# Building a Binder for a TetR/AcrR Regulator, One Mutant at a Time

## How the starting design sits

Our target is a TetR/AcrR family transcriptional regulator from Actinomycetes, possibly one domain of it. Against it we set a minibinder of 83 residues. Every structure here is a model, and every change in binding is a structure prediction model's judgment of the interface, not a laboratory measurement.

Target sequence: MGRPRGFDEATVVRSAAELFSTRSYDGISMDDLVTHLGVHRNSLYKTFGSKRGLYQAALRWSLEHHVAPLVDRVAGAGDLAEALRVAVGEPAAEAGLNLLLMAAVERAPVDPEVADQLAPVLAAFDQAARAAAGRHAEHDGGGGGRGGGGEDGGEDGVALALTATILGLRLRARAGASGANIDQAGAALAHRLTHHV
Starting binder sequence: MDEKEIKKFFKEEQDPFAEYLTEIKKKKYLKRHPNKKAGSDEYLERYVKFTRKEIKEDLEDLAKLPNDLEEFFKYIENYQLNF

Co-folded model of the target and the binder:
Amino acid sequence: MGRPRGFDEATVVRSAAELFSTRSYDGISMDDLVTHLGVHRNSLYKTFGSKRGLYQAALRWSLEHHVAPLVDRVAGAGDLAEALRVAVGEPAAEAGLNLLLMAAVERAPVDPEVADQLAPVLAAFDQAARAAAGRHAEHDGGGGGRGGGGEDGGEDGVALALTATILGLRLRARAGASGANIDQAGAALAHRLTHHV
Amino acid sequence: MDEKEIKKFFKEEQDPFAEYLTEIKKKKYLKRHPNKKAGSDEYLERYVKFTRKEIKEDLEDLAKLPNDLEEFFKYIENYQLNF
């Protein structure tokens, strides 16, 4: 028998983020939240104001604790294949990216506050991917790449494509694709991007 | 106010009050997006419609509690007092 003598907001928010990452916002009732979180209904309203308020707190927490560290690790990846493996292979990345995907699909179209939260996160992914792409180019033999064939648009396009690929691979994993297949897809894409220059 | 009066209040006043709270949220949205007019008309309409639906669901849920009026005022405080 659980005994939340005191309402632990941080634990509740984390548990809500987990639930919202696996189930549709509209498919989760306040009854579901009460049951899953083990917290009285009026405590949820007192603390978060509404289901929407709880969702926004959960999203903020997940973006901060799951997604932001993932962005940092992508930015630090030694090559594009590593960036893709990091993005889709880790459990914390899984939960954070799942909630990000759900928020983009079902909430951003009807809640501008959510849309405003997601835009900078996607931009941060683009920047992290650009950093990984730049590091990958450094391994190809030094700084001779400043020549005319270097495409700034190519790096921007690769960054956007990597961000889209991370989200797409996360979606495929959510739909049942195996980790090995996802790793193979990431490695294959990374190989093609570097050897088709 | 007893339980019967609280339930009557929520039953009779929910729609007008849901509309009042919706207008508060709409005003805050417009304040955050002044140049968008803010946002497209279509986006604002979806936001208002969805917000109204959620508020009505919250009010119905709160009306099931033993202290309906007390919880109602706490809910209002959350939406009202950020002026």

The binder's second helix does most of the work. At one end, Tyr43 and Tyr47 sit against the target's Pro112, and Tyr43 also hydrogen-bonds to the backbone of Ala108. Midway, Phe50 lies on Arg107 and Val110. Further along, Glu54, Asp58 and Asp61 face a patch rich in tyrosine and arginine. The first helix and the loop after it add Tyr29 and His33 near Pro112 and Asp116, while the third helix brings Glu71, Tyr75 and Asn78 to the target's Asn42, Tyr45 and Gly49.

## The acidic face of the second helix

We begin with E54K/D61I/L65Q. In the starting design, Glu54 hydrogen-bonds to the target's Tyr25 and forms a salt bridge with Arg107. Asp61 pairs with Arg41 and hydrogen-bonds to Tyr45, and Leu65, in the following loop, rests on Arg41. It seems that the triple mutant binds the target less strongly than the running best, at least as predicted, so the starting design stands. The model settles on no reliable pose. A likely reason is charge: Lys54 brings a positive group towards arginines that Glu54 had satisfied.

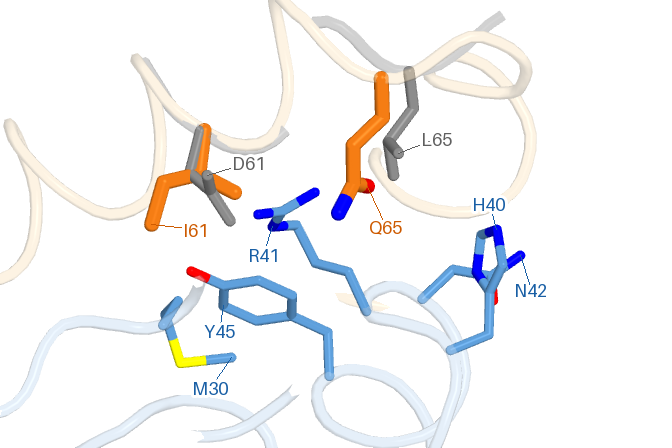
D61I and L65Q laid onto the starting design's pose, with the old side chains gray, the new ones orange, and the target's Met30, His40, Arg41, Asn42 and Tyr45 blue. Dashes in these pictures mark polar contacts in a single prediction; the text follows the consensus of the predictions, so the two can differ.

The next mutant is H33D/R46V/E54G. His33 hydrogen-bonds to the target's Asp116, Arg46 on helix 2 reaches the backbone of Pro109, and Glu54 has the contacts just described. Once H33D/R46V/E54G is made, the predicted interaction with the target is undermined, and the mutant is dropped. Again there is no trustworthy pose to read. Glycine has no side chain with which to replace Glu54's contacts, which probably contributes, though the three mutations are not separated.

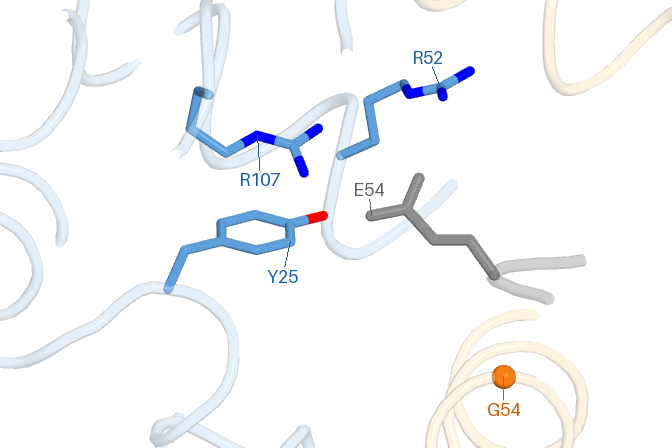
E54G laid onto the earlier design's pose, with the target's Tyr25, Arg52 and Arg107.

## The third helix and the loop at position 33

Now T51D/Y75N/Y79T. Thr51, on helix 2, only grazes the target's Arg52. On helix 3, Tyr75 packs against Tyr45, and Tyr79 lightly meets Gly49 and Ser50. With T51D/Y75N/Y79T in place, predicted binding falls, and the running best is unchanged. The new contacts can't be read with confidence. One plausible cost is the aromatic surface that Asn75 no longer offers to Tyr45.

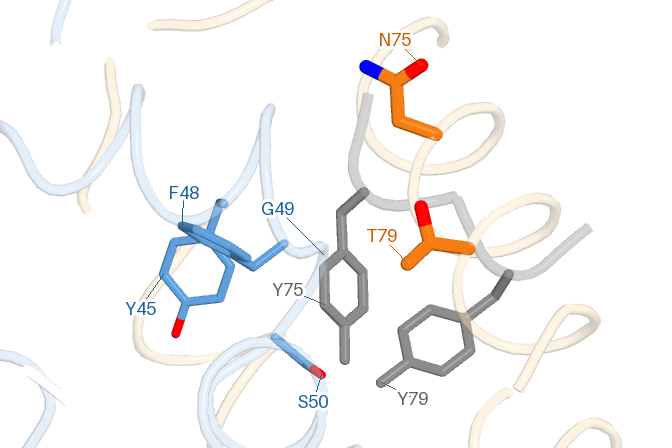
Y79T and Y75N beside the target's Tyr45, Phe48, Gly49 and Ser50.

H33Q/Y79N returns to two of these positions: His33, with its hydrogen bond to the target's Asp116, and Tyr79, with its light touch on Gly49 and Ser50. The predicted binding outcome for H33Q/Y79N, with the running best as the point of comparison, is a loss; we keep what we had. The pose is uncertain here too. Glutamine can also hydrogen-bond, so the contacts alone don't explain the drop.

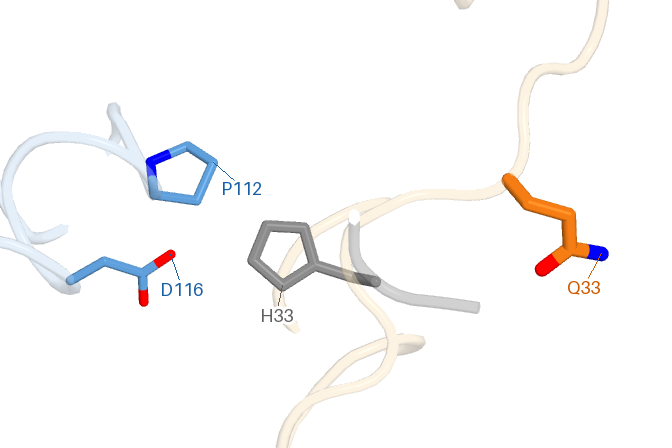
H33Q laid onto the earlier design's pose, with the target's Pro112 and Asp116.

H33Y/N67T tries an aromatic residue at 33. Its partner, Asn67, sits in the loop between helices 2 and 3 and has no steady contact with the target. Introducing H33Y/N67T into the binder increases its predicted affinity for the target, and this mutant becomes the running best. Tyr33 keeps the hydrogen bond to Asp116 and also packs on Pro112, while Thr67 touches nothing. The added aromatic surface against proline is a reasonable explanation, although the two mutations are not tested apart.

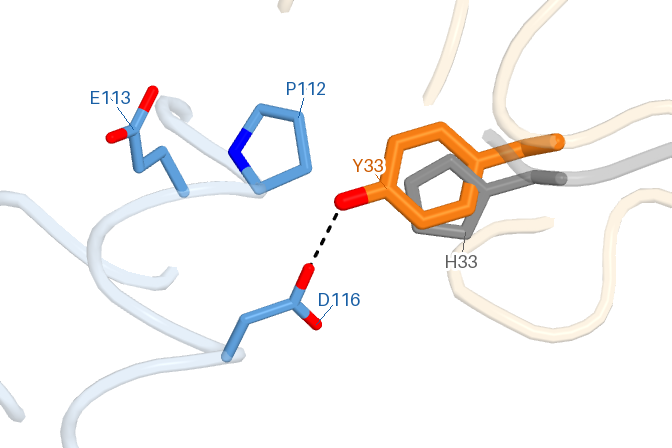
H33Y beside the target's Pro112, Glu113 and Asp116.

Next comes Y29H/Y75F/F83I. Tyr29, on helix 1, packs on the target's Pro112; Tyr75 packs on Tyr45; Phe83, at the chain's end, just brushes Gln56. Y29H/Y75F/F83I is worth a look, because it is predicted to impair binding to the target badly, and it is set aside. No pose is firm enough to show new contacts. Histidine's smaller, more polar ring may serve Pro112 less well than tyrosine, but the set can't tell us which mutation matters.

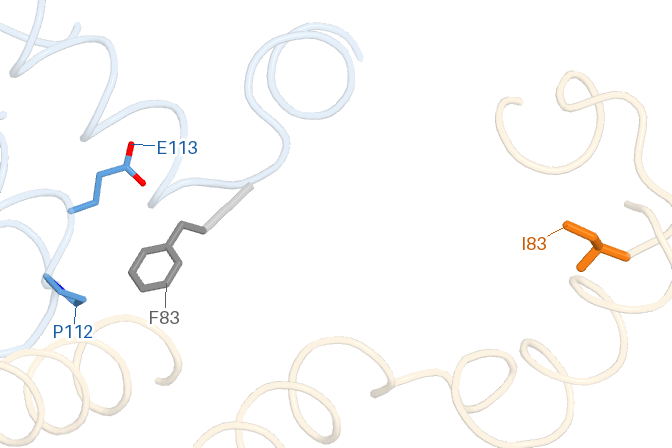
F83I laid onto the earlier design's pose, with the target's Pro112 and Glu113.

Y75F appears again in K36S/Y75F/N78V. Lys36 has no steady partner on the target. Tyr75 packs on Tyr45, and Asn78 lies on Gly49 and hydrogen-bonds to the backbone of Tyr45. It seems that the K36S/Y75F/N78V mutant binds the target more strongly than the running best, by the model's estimate, and it takes over that role. Phe75 now packs on Asn42, Tyr45 and Lys46. Val78 gives up the hydrogen bond and makes only light contact, and Ser36 makes none. Elsewhere, Glu54 gains a hydrogen bond to Tyr25 but loses a salt bridge with Arg52. The wider packing of Phe75 may explain the improvement, but the mutations arrive together.

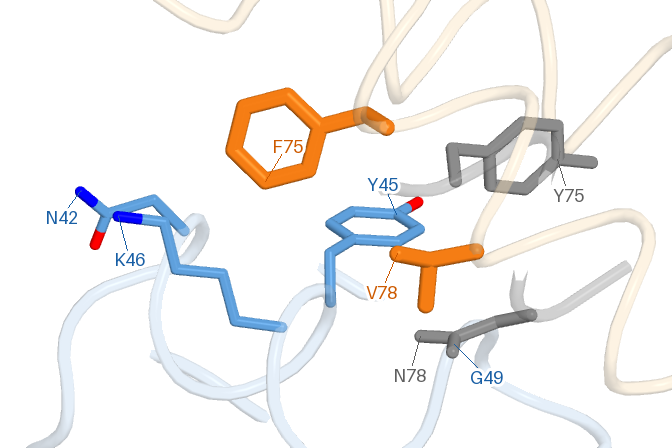
Y75F and N78V beside the target's Asn42, Tyr45, Lys46 and Gly49.

## The second helix against Pro112 and Val110

Y47L/F50A/E54L changes three neighbors on helix 2. Tyr47 packs on the target's Pro112, Phe50 on Val110, and Glu54 holds Tyr25 by a hydrogen bond and Arg107 by a salt bridge. Once Y47L/F50A/E54L is made, the predicted interaction with the target is severely undermined, so the running best remains. The model offers no dependable pose. Leucine carries no charge for Arg107, which is probably part of the cost.

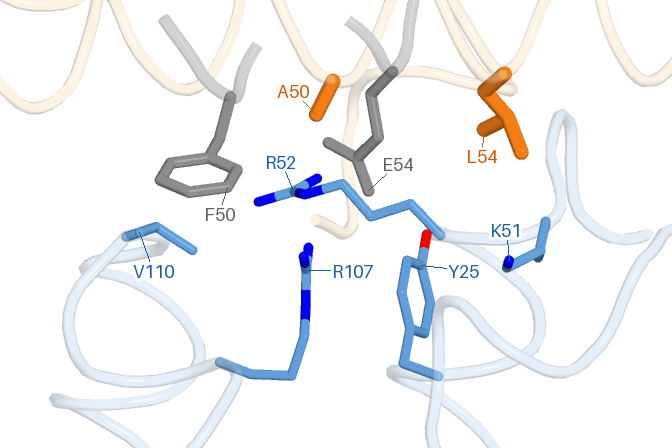
E54L and F50A laid onto the earlier design's pose, with the target's Tyr25, Lys51, Arg52, Arg107 and Val110.

K25M/Y47F/Q80I is gentler chemistry. Lys25, on helix 1, sits near the target's Arg52, like charge beside like. Tyr47 packs on Pro112, and Gln80, on helix 3, has no steady contact. With K25M/Y47F/Q80I in place, predicted binding rises, and we carry all three mutations forward. Phe47 still packs on Pro112, Met25 and Ile80 make no steady contact, and Phe83 now packs on Arg52. Removing the positive charge near Arg52 may help, but that remains an inference from a combined change.

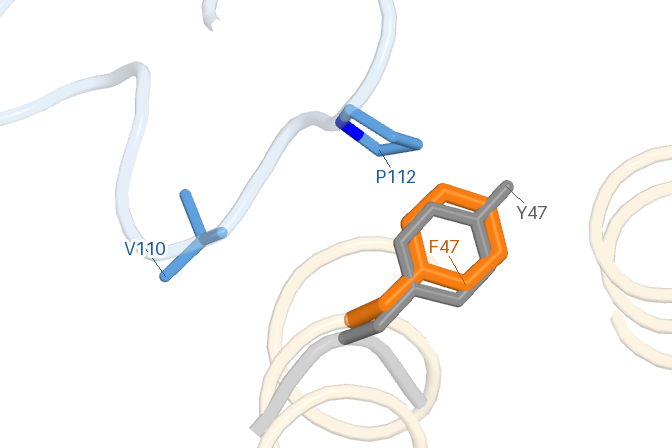
Y47F beside the target's Val110 and Pro112.

## Around Tyr45 and the loop from Ala108 to Pro112

In L62I/F75Y/F83I, Leu62 on helix 2 packs on the target's Tyr45, Phe75 covers Asn42, Tyr45 and Lys46, and Phe83 rests on Arg52. The predicted binding outcome for L62I/F75Y/F83I, with the running best as the point of comparison, is a loss, and none of it is kept. Ile62 and Tyr75 retain their partners, but Ile83 hardly meets Arg52. Tyr43 also loses its packing on Val110 and its hydrogen bond to the backbone of Asp111. Losing the aromatic ring at 83 may account for some of the drop.

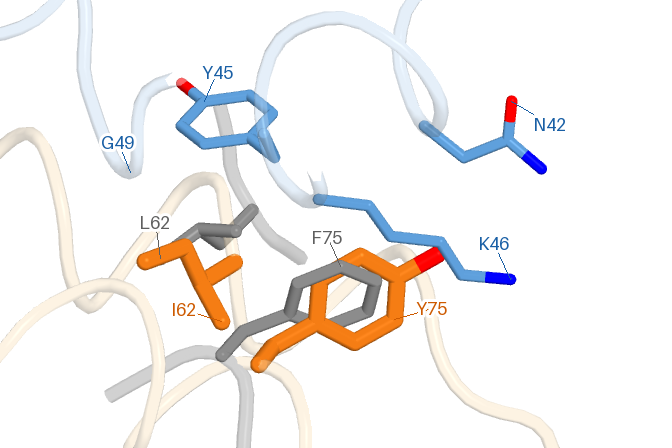
F75Y and L62I beside the target's Asn42, Tyr45, Lys46 and Gly49.

Y43K/L62I goes to Tyr43 directly. This residue packs on the target's Pro109, Val110 and Pro112 and hydrogen-bonds to the backbone of Ala108 and Asp111; Leu62 packs on Tyr45. Introducing Y43K/L62I into the binder decreases its predicted affinity for the target, and the running best holds. Lys43 finds no steady contact, while Ile62 still packs on Tyr45. Away from the mutations, Lys64 loses its salt bridge with Asp31. Lysine lacks the aromatic surface that tyrosine lays on this loop, a likely part of the cost.

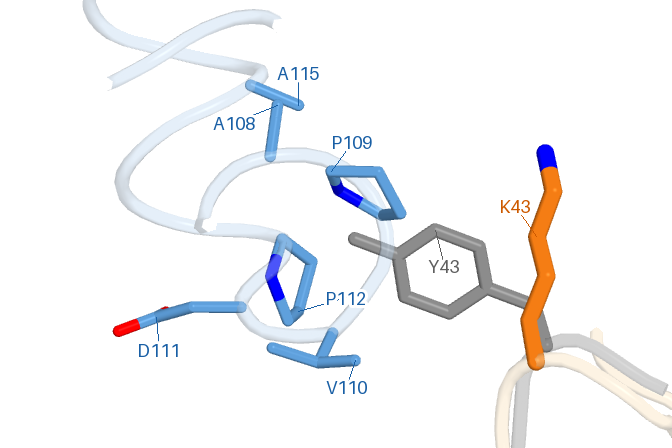
Y43K beside the target's Ala108, Pro109, Val110, Asp111, Pro112 and Ala115.

F50V/L65Y alters Phe50, which packs on the target's Val110, and Leu65, which packs on Arg41 and Asn42. F50V/L65Y is worth a look, because it isn't predicted to move binding to the target; the running best is retained. Val50 still packs on Val110, and Tyr65 keeps Arg41 but not Asn42. Glu54 loses its hydrogen bond to Tyr25 and ends up near Asp26. The surviving nonpolar contact at 50 may help binding hold level.

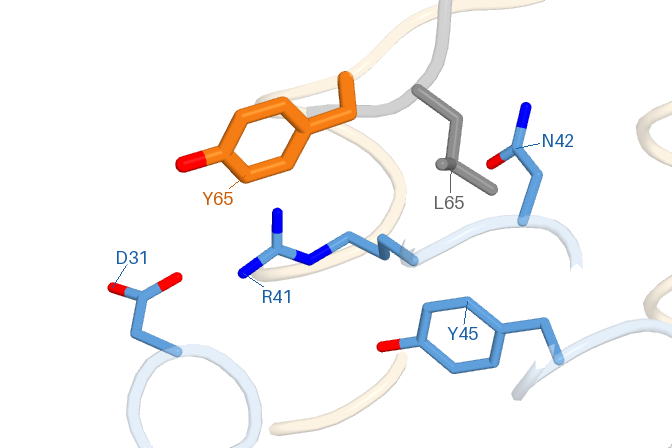
L65Y beside the target's Asp31, Arg41, Asn42 and Tyr45.

L62F/Y79W enlarges two side chains: Leu62, against the target's Tyr45, and Tyr79, against Ser50. It seems from the prediction that the L62F/Y79W mutant binds the target less strongly than the running best, so it goes no further. Phe62 still packs on Tyr45, Trp79 shifts to Gly49, and the backbone of Phe83 gains a hydrogen bond to Arg52. These contacts don't account for the loss.

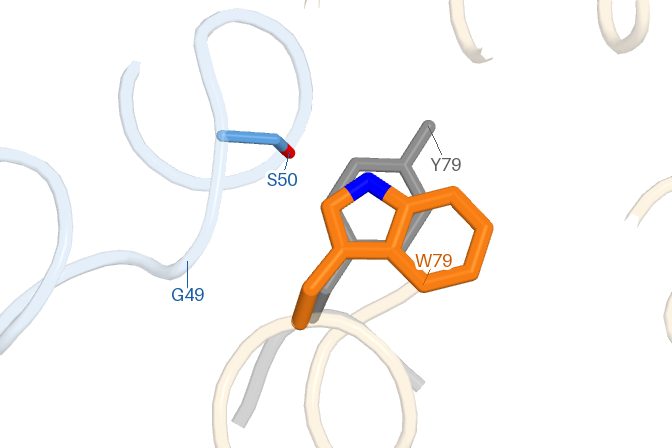
Y79W beside the target's Gly49 and Ser50.

F47Q/F75Q/F83Y replaces Phe47, which packs on the target's Pro112; Phe75, which packs on Asn42, Tyr45 and Lys46; and Phe83, which packs on Arg52. Once F47Q/F75Q/F83Y is made, the predicted interaction with the target is heavily undermined, and we return to the running best. Gln47 packs on Val110 instead, Gln75 keeps only a hydrogen bond to Asn42, and Tyr83 has a backbone hydrogen bond to Arg52. Tyr33 loses its contacts with Pro112 and Asp116. Polar glutamines are probably poor substitutes for aromatic surface here.

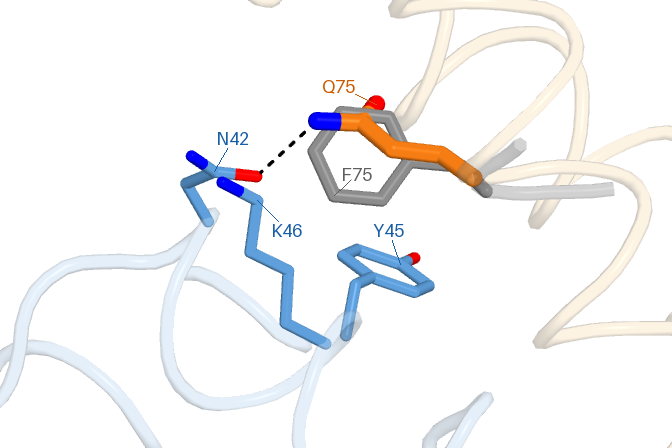
F75Q beside the target's Asn42, Tyr45 and Lys46.

## Fine adjustments along the second helix

F50A/E54D/K74S trims three side chains. Phe50 packs on the target's Val110, Glu54 holds Tyr25 and Arg107, and Lys74, on helix 3, has no steady contact. With F50A/E54D/K74S in place, predicted binding rises, and this mutant becomes the running best. Ala50 still packs on Val110. Asp54 keeps both the hydrogen bond and the salt bridge, though it lies near Asp26, and Ser74 touches nothing. Lys53 gains a salt bridge with Asp26, and Asp58 a hydrogen bond to Tyr45. The new charge pairing at Lys53 may be part of the gain.

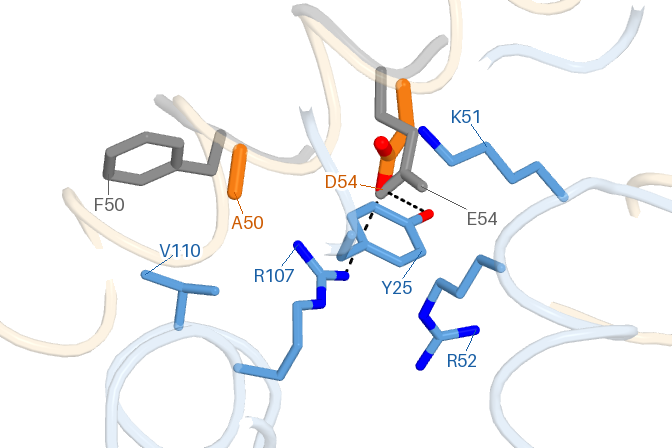
E54D and F50A beside the target's Tyr25, Lys51, Arg52, Arg107 and Val110.

Y43T/D58L/F75D combines Tyr43, with its packing and backbone hydrogen bonds along the target's 108–112 loop; Asp58, which hydrogen-bonds to Tyr45; and Phe75, packed on Asn42, Tyr45 and Lys46. The predicted binding outcome for Y43T/D58L/F75D, with the running best as the point of comparison, is a large loss, and the mutant is discarded. Thr43 has no steady contact, Leu58 packs on Tyr45 without the hydrogen bond, and Asp75 only skims Lys46 and Gly49. Swapping two aromatic residues for small ones probably strips away much of the packing.

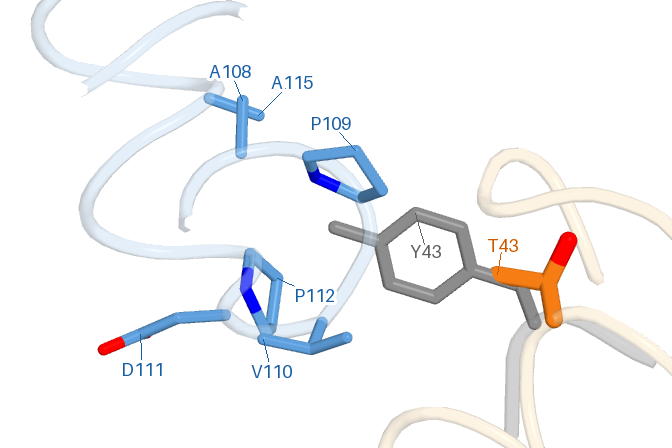
Y43T beside the target's Ala108, Pro109, Val110, Asp111, Pro112 and Ala115.

D54L/L62V/V78W starts from Asp54, bound to the target's Tyr25 and Arg107; Leu62, packed on Tyr45; and Val78, lightly touching Tyr45, Lys46 and Gly49. Introducing D54L/L62V/V78W into the binder sharply decreases its predicted affinity for the target, leaving the running best in place. No reliable pose emerges. Leu54 can supply neither the salt bridge nor the hydrogen bond of Asp54, a likely contributor.

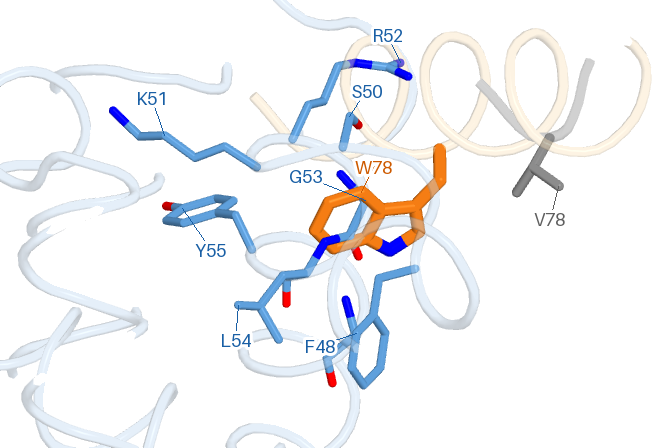
V78W laid onto the earlier design's pose, with the target's Phe48, Ser50, Lys51, Arg52, Gly53, Leu54, Tyr55 and Ala57.

R32K/L65M changes Arg32, on helix 1, which forms a salt bridge with the target's Glu113, and Leu65, which packs on Arg41 and Asn42. R32K/L65M is worth a look, because it isn't predicted to move binding to the target, and it isn't carried forward. Lys32 keeps the salt bridge and Met65 keeps both partners. Like charge replaces like, and one flexible nonpolar side chain replaces another, which fits a level result.

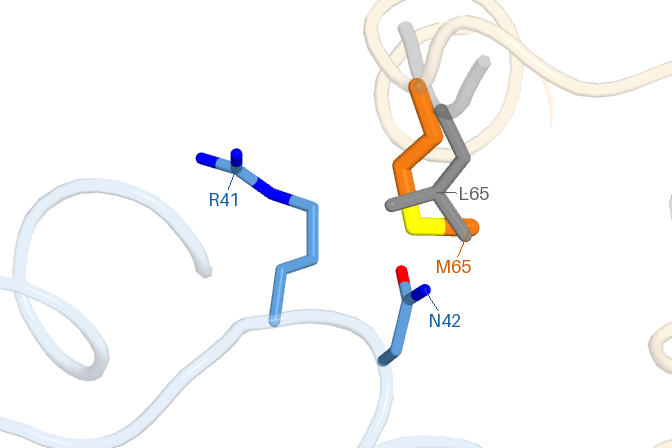
L65M beside the target's Arg41 and Asn42.

## The whole interface

The best design overall is the F50A/E54D/K74S mutant, which also carries H33Y/N67T, K36S/Y75F/N78V and K25M/Y47F/Q80I. Its predicted binding is far stronger than the starting design's, and the model is confident of its interface.

Final binder sequence: MDEKEIKKFFKEEQDPFAEYLTEIMKKKYLKRYPNSKAGSDEYLERFVKATRKDIKEDLEDLAKLPTDLEEFFSFIEVYILNF

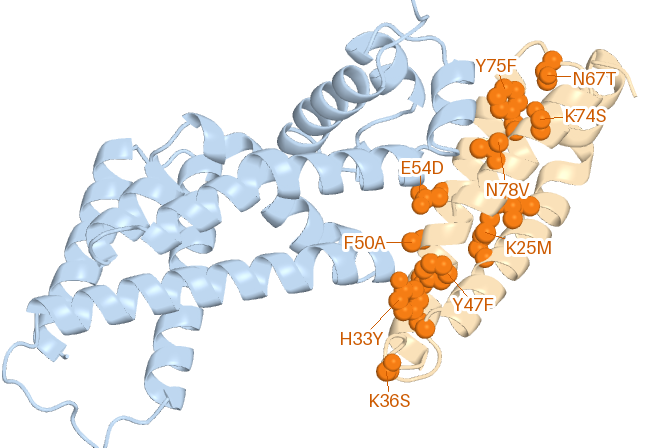
The whole final complex, with the target pale blue, the binder pale orange, and the side chains that differ from the start shown as orange spheres.

## What this target wants from a binder

The predictions favor aromatic side chains around the target's Pro112: tyrosine at 29, 33 and 43, and phenylalanine at 47. Tyr43 also hydrogen-bonds to the loop's backbone, and both replacements tried there, lysine and threonine, lose their contacts in weaker mutants. At 50, a small nonpolar residue suffices against Val110.

Position 54 wants a short acidic side chain for Tyr25 and Arg107. Aspartate and glutamate both serve, while lysine, glycine and leucine appear only in losing combinations. Asp58 and Asp61 extend this acidic face towards Tyr45 and Arg41, and are best left alone.

Around Tyr45, the predictions favor phenylalanine at 75 and advise against small or polar replacements. Leucine at 62 is the safe choice, though its alternatives were never tested alone. Position 65 is forgiving: leucine, methionine and tyrosine look equivalent, whereas glutamine appears only in a losing set. Position 32 wants a positive charge for Glu113. At 83, phenylalanine is the cautious choice for Arg52.

The main things to avoid are positive charge facing Arg52 and Arg107, and the loss of aromatic surface near Pro112 and Tyr45. Since most mutations were made in groups, these are preferences to test singly, not settled rules.